Researcher: This site on a 2'-5' RNA ligase family protein from Microbacterium mixes charged arginines with histidines and hydrophobic side chains, so a binder has to cover greasy surface without leaving buried polar groups unpaired.

The target sequence is: MSTNVESWVPGLGSRKDGGVISVEVLPDAATDALARAAWQRLIDAGLPSAGRHTGESNRPHITVAVRDSPDLDKLADLADLLPLTLRLGGVLLFPRSGQAVVSWQVIVTAPLAEFHRRVAAALGPADERYAHTAPDDWTPHVTMARRVRLADLGAAVEAIDLSPHVGEVTGLRIWNATSRTVTTLR

The starting minibinder, 69 residues long, is: SKRYGDYRYIIYNDRKEPYSYGPDAYEIVVYDKDDRAIIAFFLNDDEVEYLNTLTAKEVIKMALEAKRR

Modelled complex:
Amino acid sequence: MSTNVESWVPGLGSRKDGGVISVEVLPDAATDALARAAWQRLIDAGLPSAGRHTGESNRPHITVAVRDSPDLDKLADLADLLPLTLRLGGVLLFPRSGQAVVSWQVIVTAPLAEFHRRVAAALGPADERYAHTAPDDWTPHVTMARRVRLADLGAAVEAIDLSPHVGEVTGLRIWNATSRTVTTLR
Amino acid sequence: SKRYGDYRYIIYNDRKEPYSYGPDAYEIVVYDKDDRAIIAFFLNDDEVEYLNTLTAKEVIKMALEAKRR
């Protein structure tokens, strides 16, 4: 089931052949609500937030793999492996150039690691720029804010106000950034 | 960065980032006078090419209108 997400840039079509895609799992409703509340607390604090993205496809998610124009035929069967337990831990930071991505850490359980390995096997090897999503290198997370200045990290961590949490991953989708298409698999 | 009034924006090339936020190639971020990020969108190649034909005023106005829905 695919839906086209309109571009915010007027007059551009969204239909393209192929493209760079992400395979994403989606948290259960309660976990989704917690993530969105943290997004809103960042906004209320005047900080960067994933909630500032206005696109219809914008929702809490966990990226499992990124590929350029992959064969998607084998992914449908993997939806049957869901739901899986979702364990969210602490704050995970990806620092770069005086800034960081602030995220909610996903703990890699054995079942989640197996699911991830199955997705990676179905898609084949990643381009080098996405190699950090390979088995044994994967650092799963739910993004809270991008490009947070290092001086603002304390405020950002305080605003997200997240505690360790147990929920489920219940949805599976493909986001195609080139064609702006969401394909729902579960 | 390009400016109009109290606002400026940067189009980041996320293809050079080692950590994936997904498959998006670019991100535009609009900053206010205090350098706070107030709006962001992911962009594909065609969208960046189009935005590069516009003035900073036009780009910032489009972004602010999109934020309002």
């Amino acid at each position: 089931m695919s839906t086209n997400v309109e571009s915010w840039v007027p007059g551009l079509g969204s239909r393209k052949d192929g493209g760079v895609i992400s395979v994403e799992v989606l948290p259960d409703a309660a976990t989704d609500a917690l993530a969105r509340a943290a997004w809103q607390r960042l906004i209320d604090a005047g900080l960067p937030s994933a909630g500032r993205h206005t696109g219809e496809s914008n929702r809490p998610h966990i990226t499992v793999a990124v590929r350029d124009s992959p064969d998607l035929d084998k992914l449908a069967d993997l939806a049957d492996l869901l739901p899986l337990t979702l364990r969210l831990g602490g704050v995970l930071l990806f620092p770069r150039s005086g800034q960081a991505v602030v995220s909610w850490q996903v703990i890699v359980t054995a079942p989640l690691a197996e699911f991830h390995r199955r997705v990676a096997a179905a898609l084949g090897p990643a381009d080098e720029r996405y190699a950090h999503t390979a088995p044994d290198d994967w650092t799963p997370h739910v993004t809270m804010a991008r490009r947070v200045r290092l001086a603002d990290l304390g405020a950002a961590v305080e605003a997200i106000d997240l505690s360790p949490h147990v929920g489920e991953v219940t949805g599976l989708r493909i986001w195609n950034a080139t064609s702006r298409t969401v394909t729902t698999l579960r | 960065s390009k400016r109009y009034g109290d606002y400026r924006y940067i189009i980041y090339n996320d293809r050079k980032e080692p950590y994936s936020y997904g498959p998006d190639a670019y991100e535009i971020v609009v900053y206010d006078k205090d350098d706070r990020a107030i709006i962001a969108f992911f962009l594909n190649d065609d969208e960046v090419e189009y935005l590069n034909t516009l003035t900073a005023k036009e780009v910032i106005k489009m972004a602010l209108e999109a934020k309002r829905r």

Modeller: Every structure and outcome here reflects a computed view of the interface rather than a laboratory measurement.

Researcher: Does E27G, in the binder's third strand, strengthen its hold on the target?

Modeller: No, predicted binding gets much weaker. Glu27 forms salt bridges with target Arg146 and Arg147 and hydrogen-bonds to target His53, whereas glycine makes no lasting contact. Binder Asp14 and Arg15 also lose their backbone hydrogen bonds to target Arg129. New hydrogen bonds elsewhere apparently cannot replace a carboxylate facing this positive patch, so Glu27 stays.

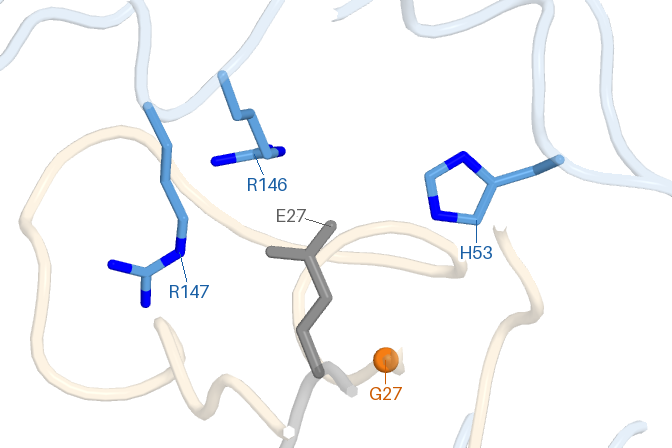
E27G is shown with the old side chain in gray, the new residue in orange, and target His53, Arg146 and Arg147 in blue. Throughout, dashed lines are the polar contacts of just the one model drawn; some don't hold up in repeat predictions, and the text doesn't count them.

Researcher: What happens to binding when the binder carries I39V, in its fourth strand?

Modeller: Binding is predicted to improve. Isoleucine only grazes target Arg52, and valine grazes Arg52 and Thr54. Elsewhere, binder Tyr19 settles against target His132, while some contacts with target Arg129 and Thr54 disappear. Valine keeps the branched shape that suits a strand with less bulk, but the contacts offer no clear explanation. I39V is carried forward.

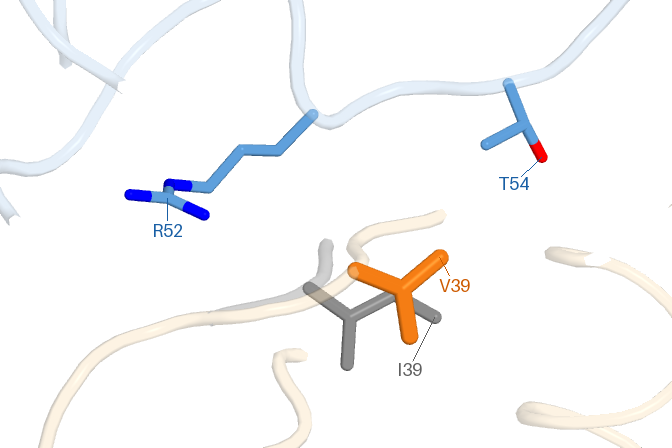
I39V is shown beside target Arg52 and Thr54.

Researcher: What happens if we go with D46L, in the binder's first helix?

Modeller: Nothing really; modelled binding is roughly unchanged from the best design so far. Aspartate and leucine both just brush target Leu12, so the added hydrophobic surface probably finds little to bury itself against. Asp46 remains.

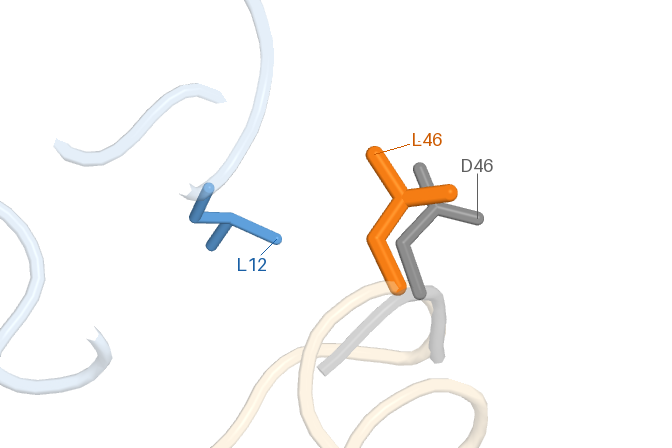
D46L appears with target Leu12.

Researcher: Does E27D, which keeps the charge on a shorter side chain, tighten the hold?

Modeller: No, computed binding gets weaker. Like glutamate, aspartate hydrogen-bonds to target His53 and pairs with target Arg146 and Arg147, and the mutant even adds backbone contacts elsewhere. The contacts therefore don't explain the loss. Perhaps the shorter side chain reaches the same partners with poorer geometry. Glu27 is kept.

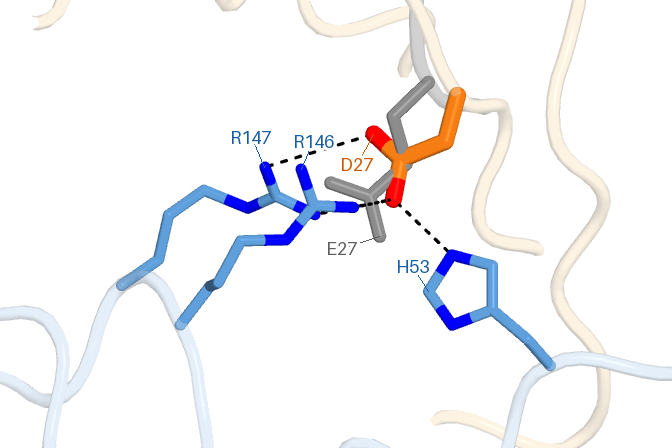
E27D is drawn with target His53, Arg146 and Arg147.

Researcher: How does binding respond when the binder's fourth strand carries A40L?

Modeller: It is expected to deteriorate. Ala40 rests against target His53 and makes a backbone-to-backbone hydrogen bond with target Arg52. Leucine touches both residues but loses that bond, and binder Glu27 stops packing against His53. The extra bulk may hold the backbones apart, and alanine stays.

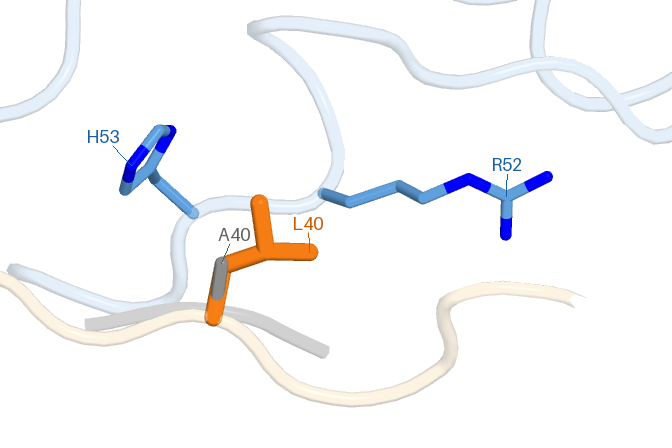
A40L is shown with target Arg52 and His53.

Researcher: What if we go with R15Y, in the loop after the binder's second strand?

Modeller: Predicted binding gets weaker. Arg15 lies near target Arg129, positive charge beside positive charge, and tyrosine replaces that with packing against Arg129. The exchange looks favorable, so the local contacts don't account for the result. Arg15 is retained.

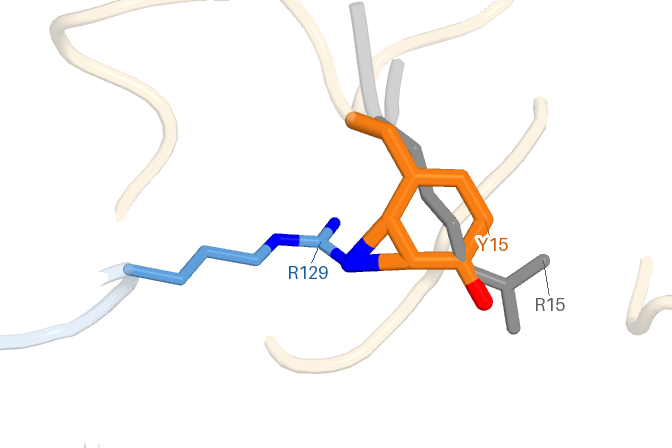
R15Y appears beside target Arg129.

Researcher: Does A37P, in the loop before the binder's fourth strand, strengthen binding?

Modeller: Yes, it strengthens predicted binding. Proline keeps alanine's backbone hydrogen bond to target Arg52 and adds packing against target Leu47, Pro48 and Arg52. Its ring probably suits this partly nonpolar surface and may also stiffen the loop. The best design so far now carries I39V and A37P.

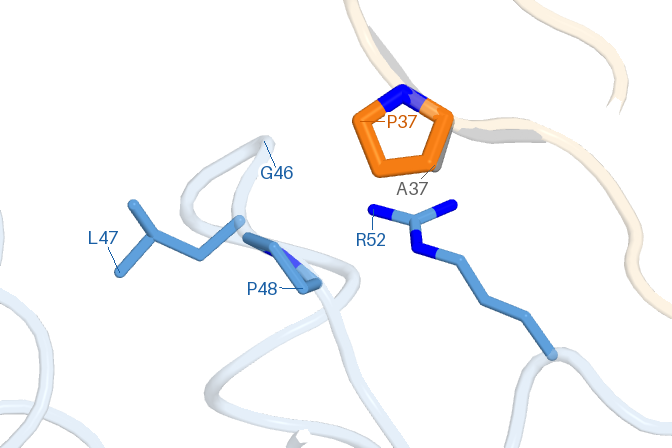
A37P is drawn with target Gly46, Leu47, Pro48 and Arg52.

Researcher: What happens to binding when the binder carries P23W, in the loop before its third strand?

Modeller: It is predicted to deteriorate sharply. Pro23 nestles among target Val20, Ile21, Ser22, Trp175 and Ala177. Tryptophan keeps only Trp175 from that group and leans on target Arg146, while binder Asp24 loses its hydrogen bond to Trp175. The large indole probably cannot fit where proline sits. The mutation is dropped.

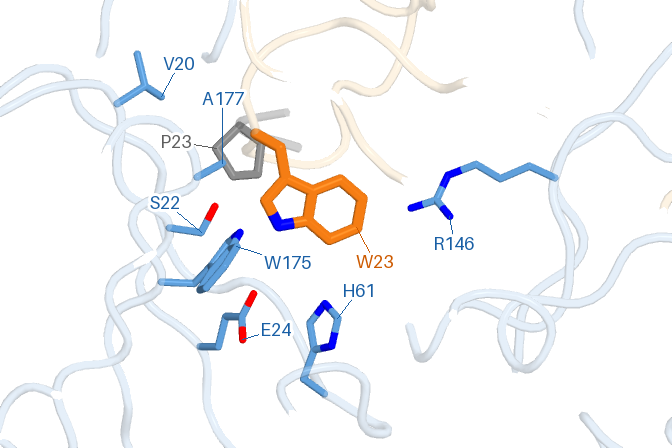
P23W is shown among target residues including Val20, Ser22, Arg146, Trp175 and Ala177.

Researcher: What happens if we go with I38G, in the binder's fourth strand?

Modeller: Modelled binding gets weaker. Isoleucine and glycine each have only marginal contact with target Arg52, though binder Glu47 loses its packing against target Leu12. With so little changing locally, one possibility is that glycine makes the strand too flexible. Ile38 stays.

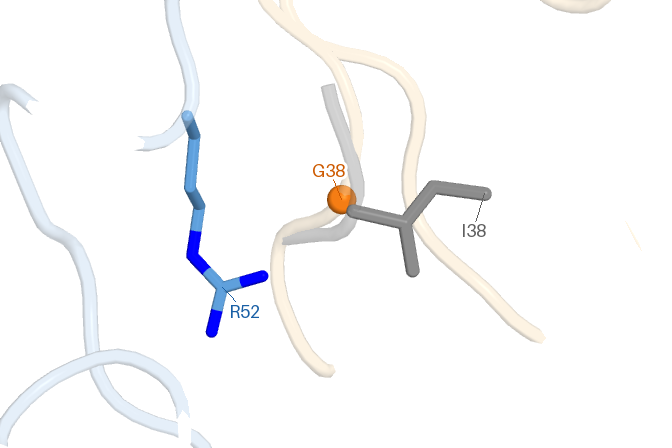
I38G appears with target Arg52.

Researcher: Does M62I, in the binder's second helix, give a firmer hold?

Modeller: No, predicted binding stays roughly where it was. Methionine lies against target Trp8 and Val9, while isoleucine reaches only Trp8. Binder Ala63 also loses contact with Trp8, but binder Phe42 and Arg69 gain hydrogen bonds to it. These shifts may cancel out, and Met62 remains.

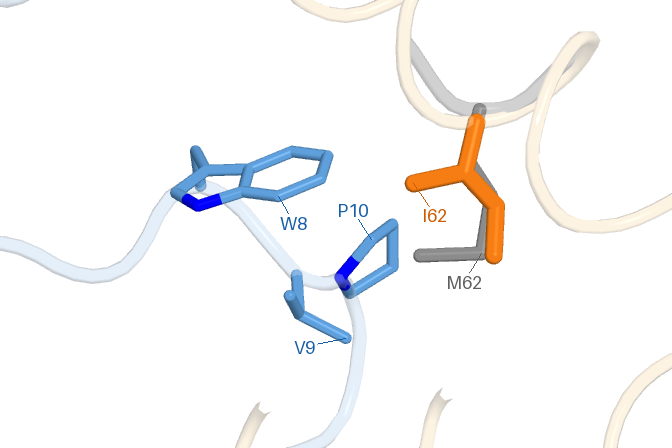
M62I is drawn beside target Trp8, Val9 and Pro10.

Researcher: What becomes of binding when the binder's loop carries R15P?

Modeller: It is expected to deteriorate. In the best design so far, Arg15 packs against target Arg129 despite their like charges, and proline hardly reaches it. Lost packing could contribute, but tyrosine packs there and also fares worse. Arginine may suit this loop in a way the contacts don't reveal, and it stays.

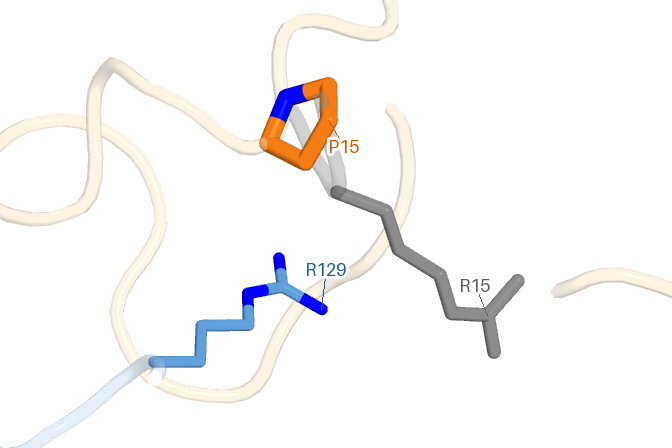
R15P is shown with target Arg129.

Researcher: What happens to binding if we choose F41L, in the binder's fourth strand?

Modeller: Computed binding gets much weaker. Phenylalanine and leucine both contact target Trp8, and the mutant adds a backbone hydrogen bond from binder Phe42 to Trp8, so the partners alone don't explain such a large drop. A broad aromatic ring probably fits against the indole, or supports the surrounding binder residues, better than leucine can. Phe41 is kept.

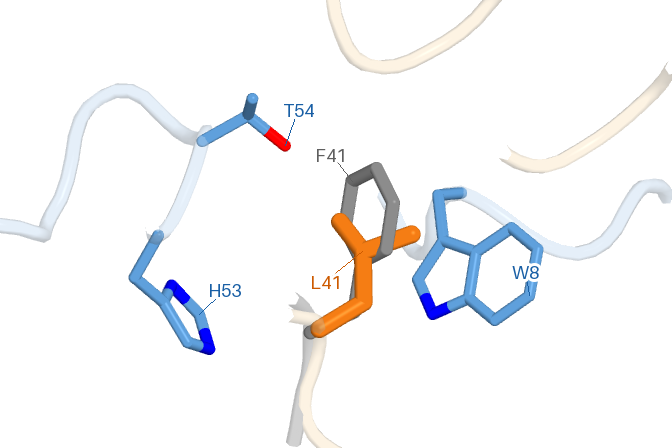
F41L appears with target Trp8, His53 and Thr54.

Researcher: Does Y12Q, in the binder's second strand, strengthen its grip?

Modeller: No, binding is predicted to weaken. Tyrosine lies against target Arg147, and glutamine keeps that contact while adding a hydrogen bond. Aromatic rings can interact favorably with arginine's flat, charged end, which may be worth more here than a hydrogen bond that competes with water. Tyr12 remains.

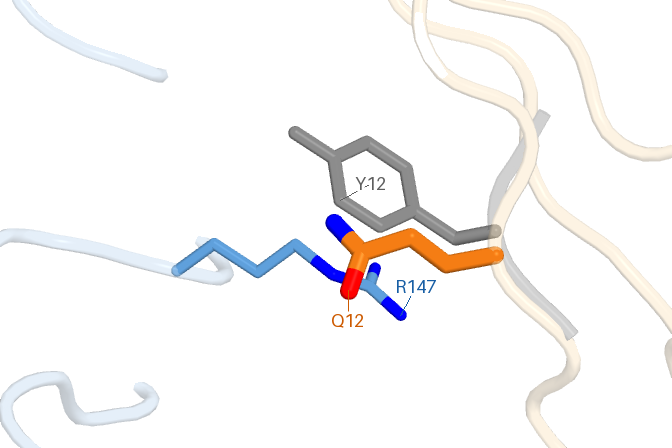
Y12Q is drawn with target Arg147.

Researcher: What happens to binding when the binder's fourth strand carries I38D?

Modeller: It is expected to stay level. Aspartate, like isoleucine, only skims target Arg52, and no salt bridge forms. Since aspartate is tolerated where glycine is costly, the position may need a side chain to restrain the backbone more than it needs hydrophobicity. Ile38 is retained.

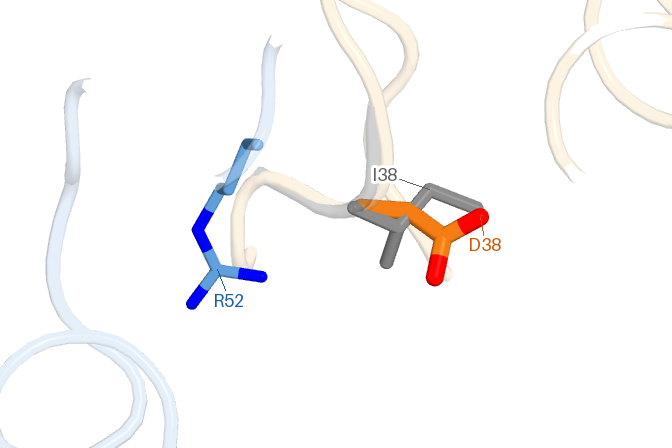
I38D is shown beside target Arg52.

Researcher: What if we go with G22S, next to binder Pro23?

Modeller: Predicted binding improves. Glycine has only faint contact with target Val66, Arg129 and Tyr130, while serine makes a backbone hydrogen bond to Tyr130. Binder Glu17 also gains a salt bridge with target Arg147 and binder Tyr21 meets target Trp138, although binder Tyr19 leaves target Phe94. Serine may steady the loop in a shape that positions its neighbors better. G22S joins the best design so far.

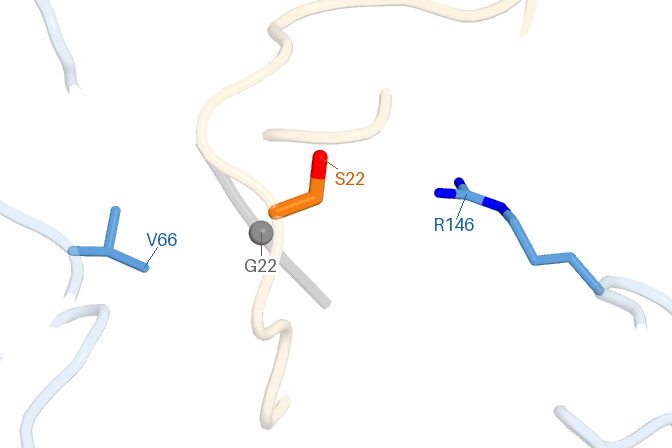
G22S appears with target Val66 and Arg146.

Researcher: Does P23A, in that same loop, strengthen how the binder holds on?

Modeller: No, modelled binding stays about where it was. Alanine keeps proline's contacts with target Val20 and Ile21 but gives up Ser22, Trp175 and Ala177. Taken with the tryptophan mutant, this suggests that small size matters more here than the proline ring itself. Pro23 stays.

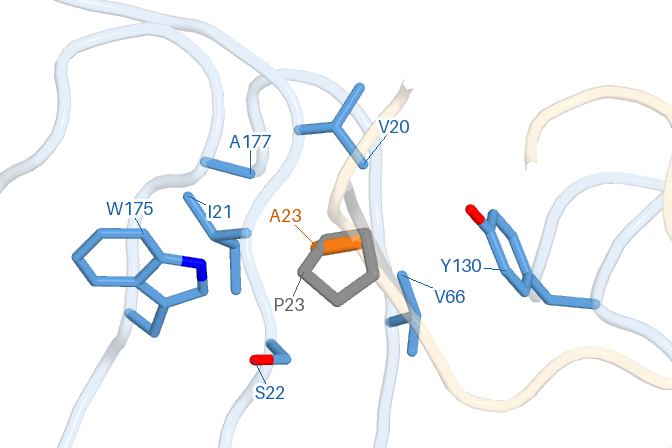
P23A is drawn among target residues including Val20, Ile21, Ser22, Trp175 and Ala177.

Researcher: Which design is best overall?

Modeller: The one combining G22S, A37P and I39V. It is predicted to bind far better than the start, and its interface is modelled with confidence.

Its sequence is: SKRYGDYRYIIYNDRKEPYSYSPDAYEIVVYDKDDRPIVAFFLNDDEVEYLNTLTAKEVIKMALEAKRR

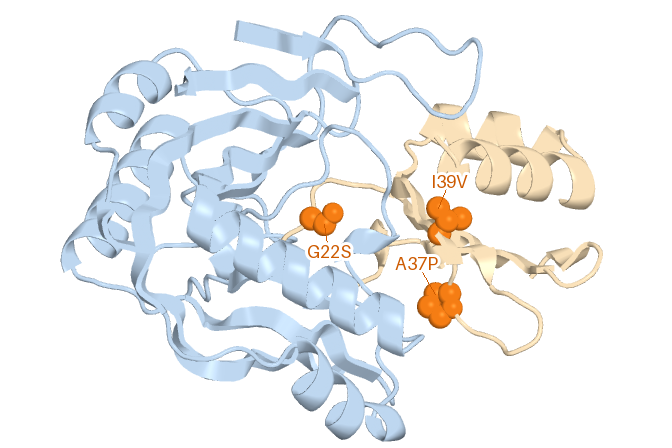
The whole final complex is shown with the target in pale blue, the binder in pale orange, and side chains that differ from the start as orange spheres.

Researcher: What does this target want from a binder?

Modeller: The predictions favor acidic residues facing target Arg146 and Arg147, especially binder Glu27, where even aspartate falls short. They also favor aromatic rings, with binder Phe41 against target Trp8 and binder Tyr12 against target Arg147. Binder Asp14, Glu17 and Glu47 supply further salt bridges, and binder Tyr21 packs broadly around target His132 and Trp138, though no mutant tests these positions.

Elsewhere on the binder, compact residues are favored: serine at 22, proline or alanine at 23, proline at 37, valine at 39 and alanine at 40. Arginine is preferred at 15 despite the like charge nearby, while aspartate at 38, leucine at 46 and isoleucine at 62 make little difference. The predictions argue against leucine at 40 and glycine at 38, and most strongly against removing the side chain of Glu27, trading the ring of Phe41 for leucine, or putting something as bulky as tryptophan at 23.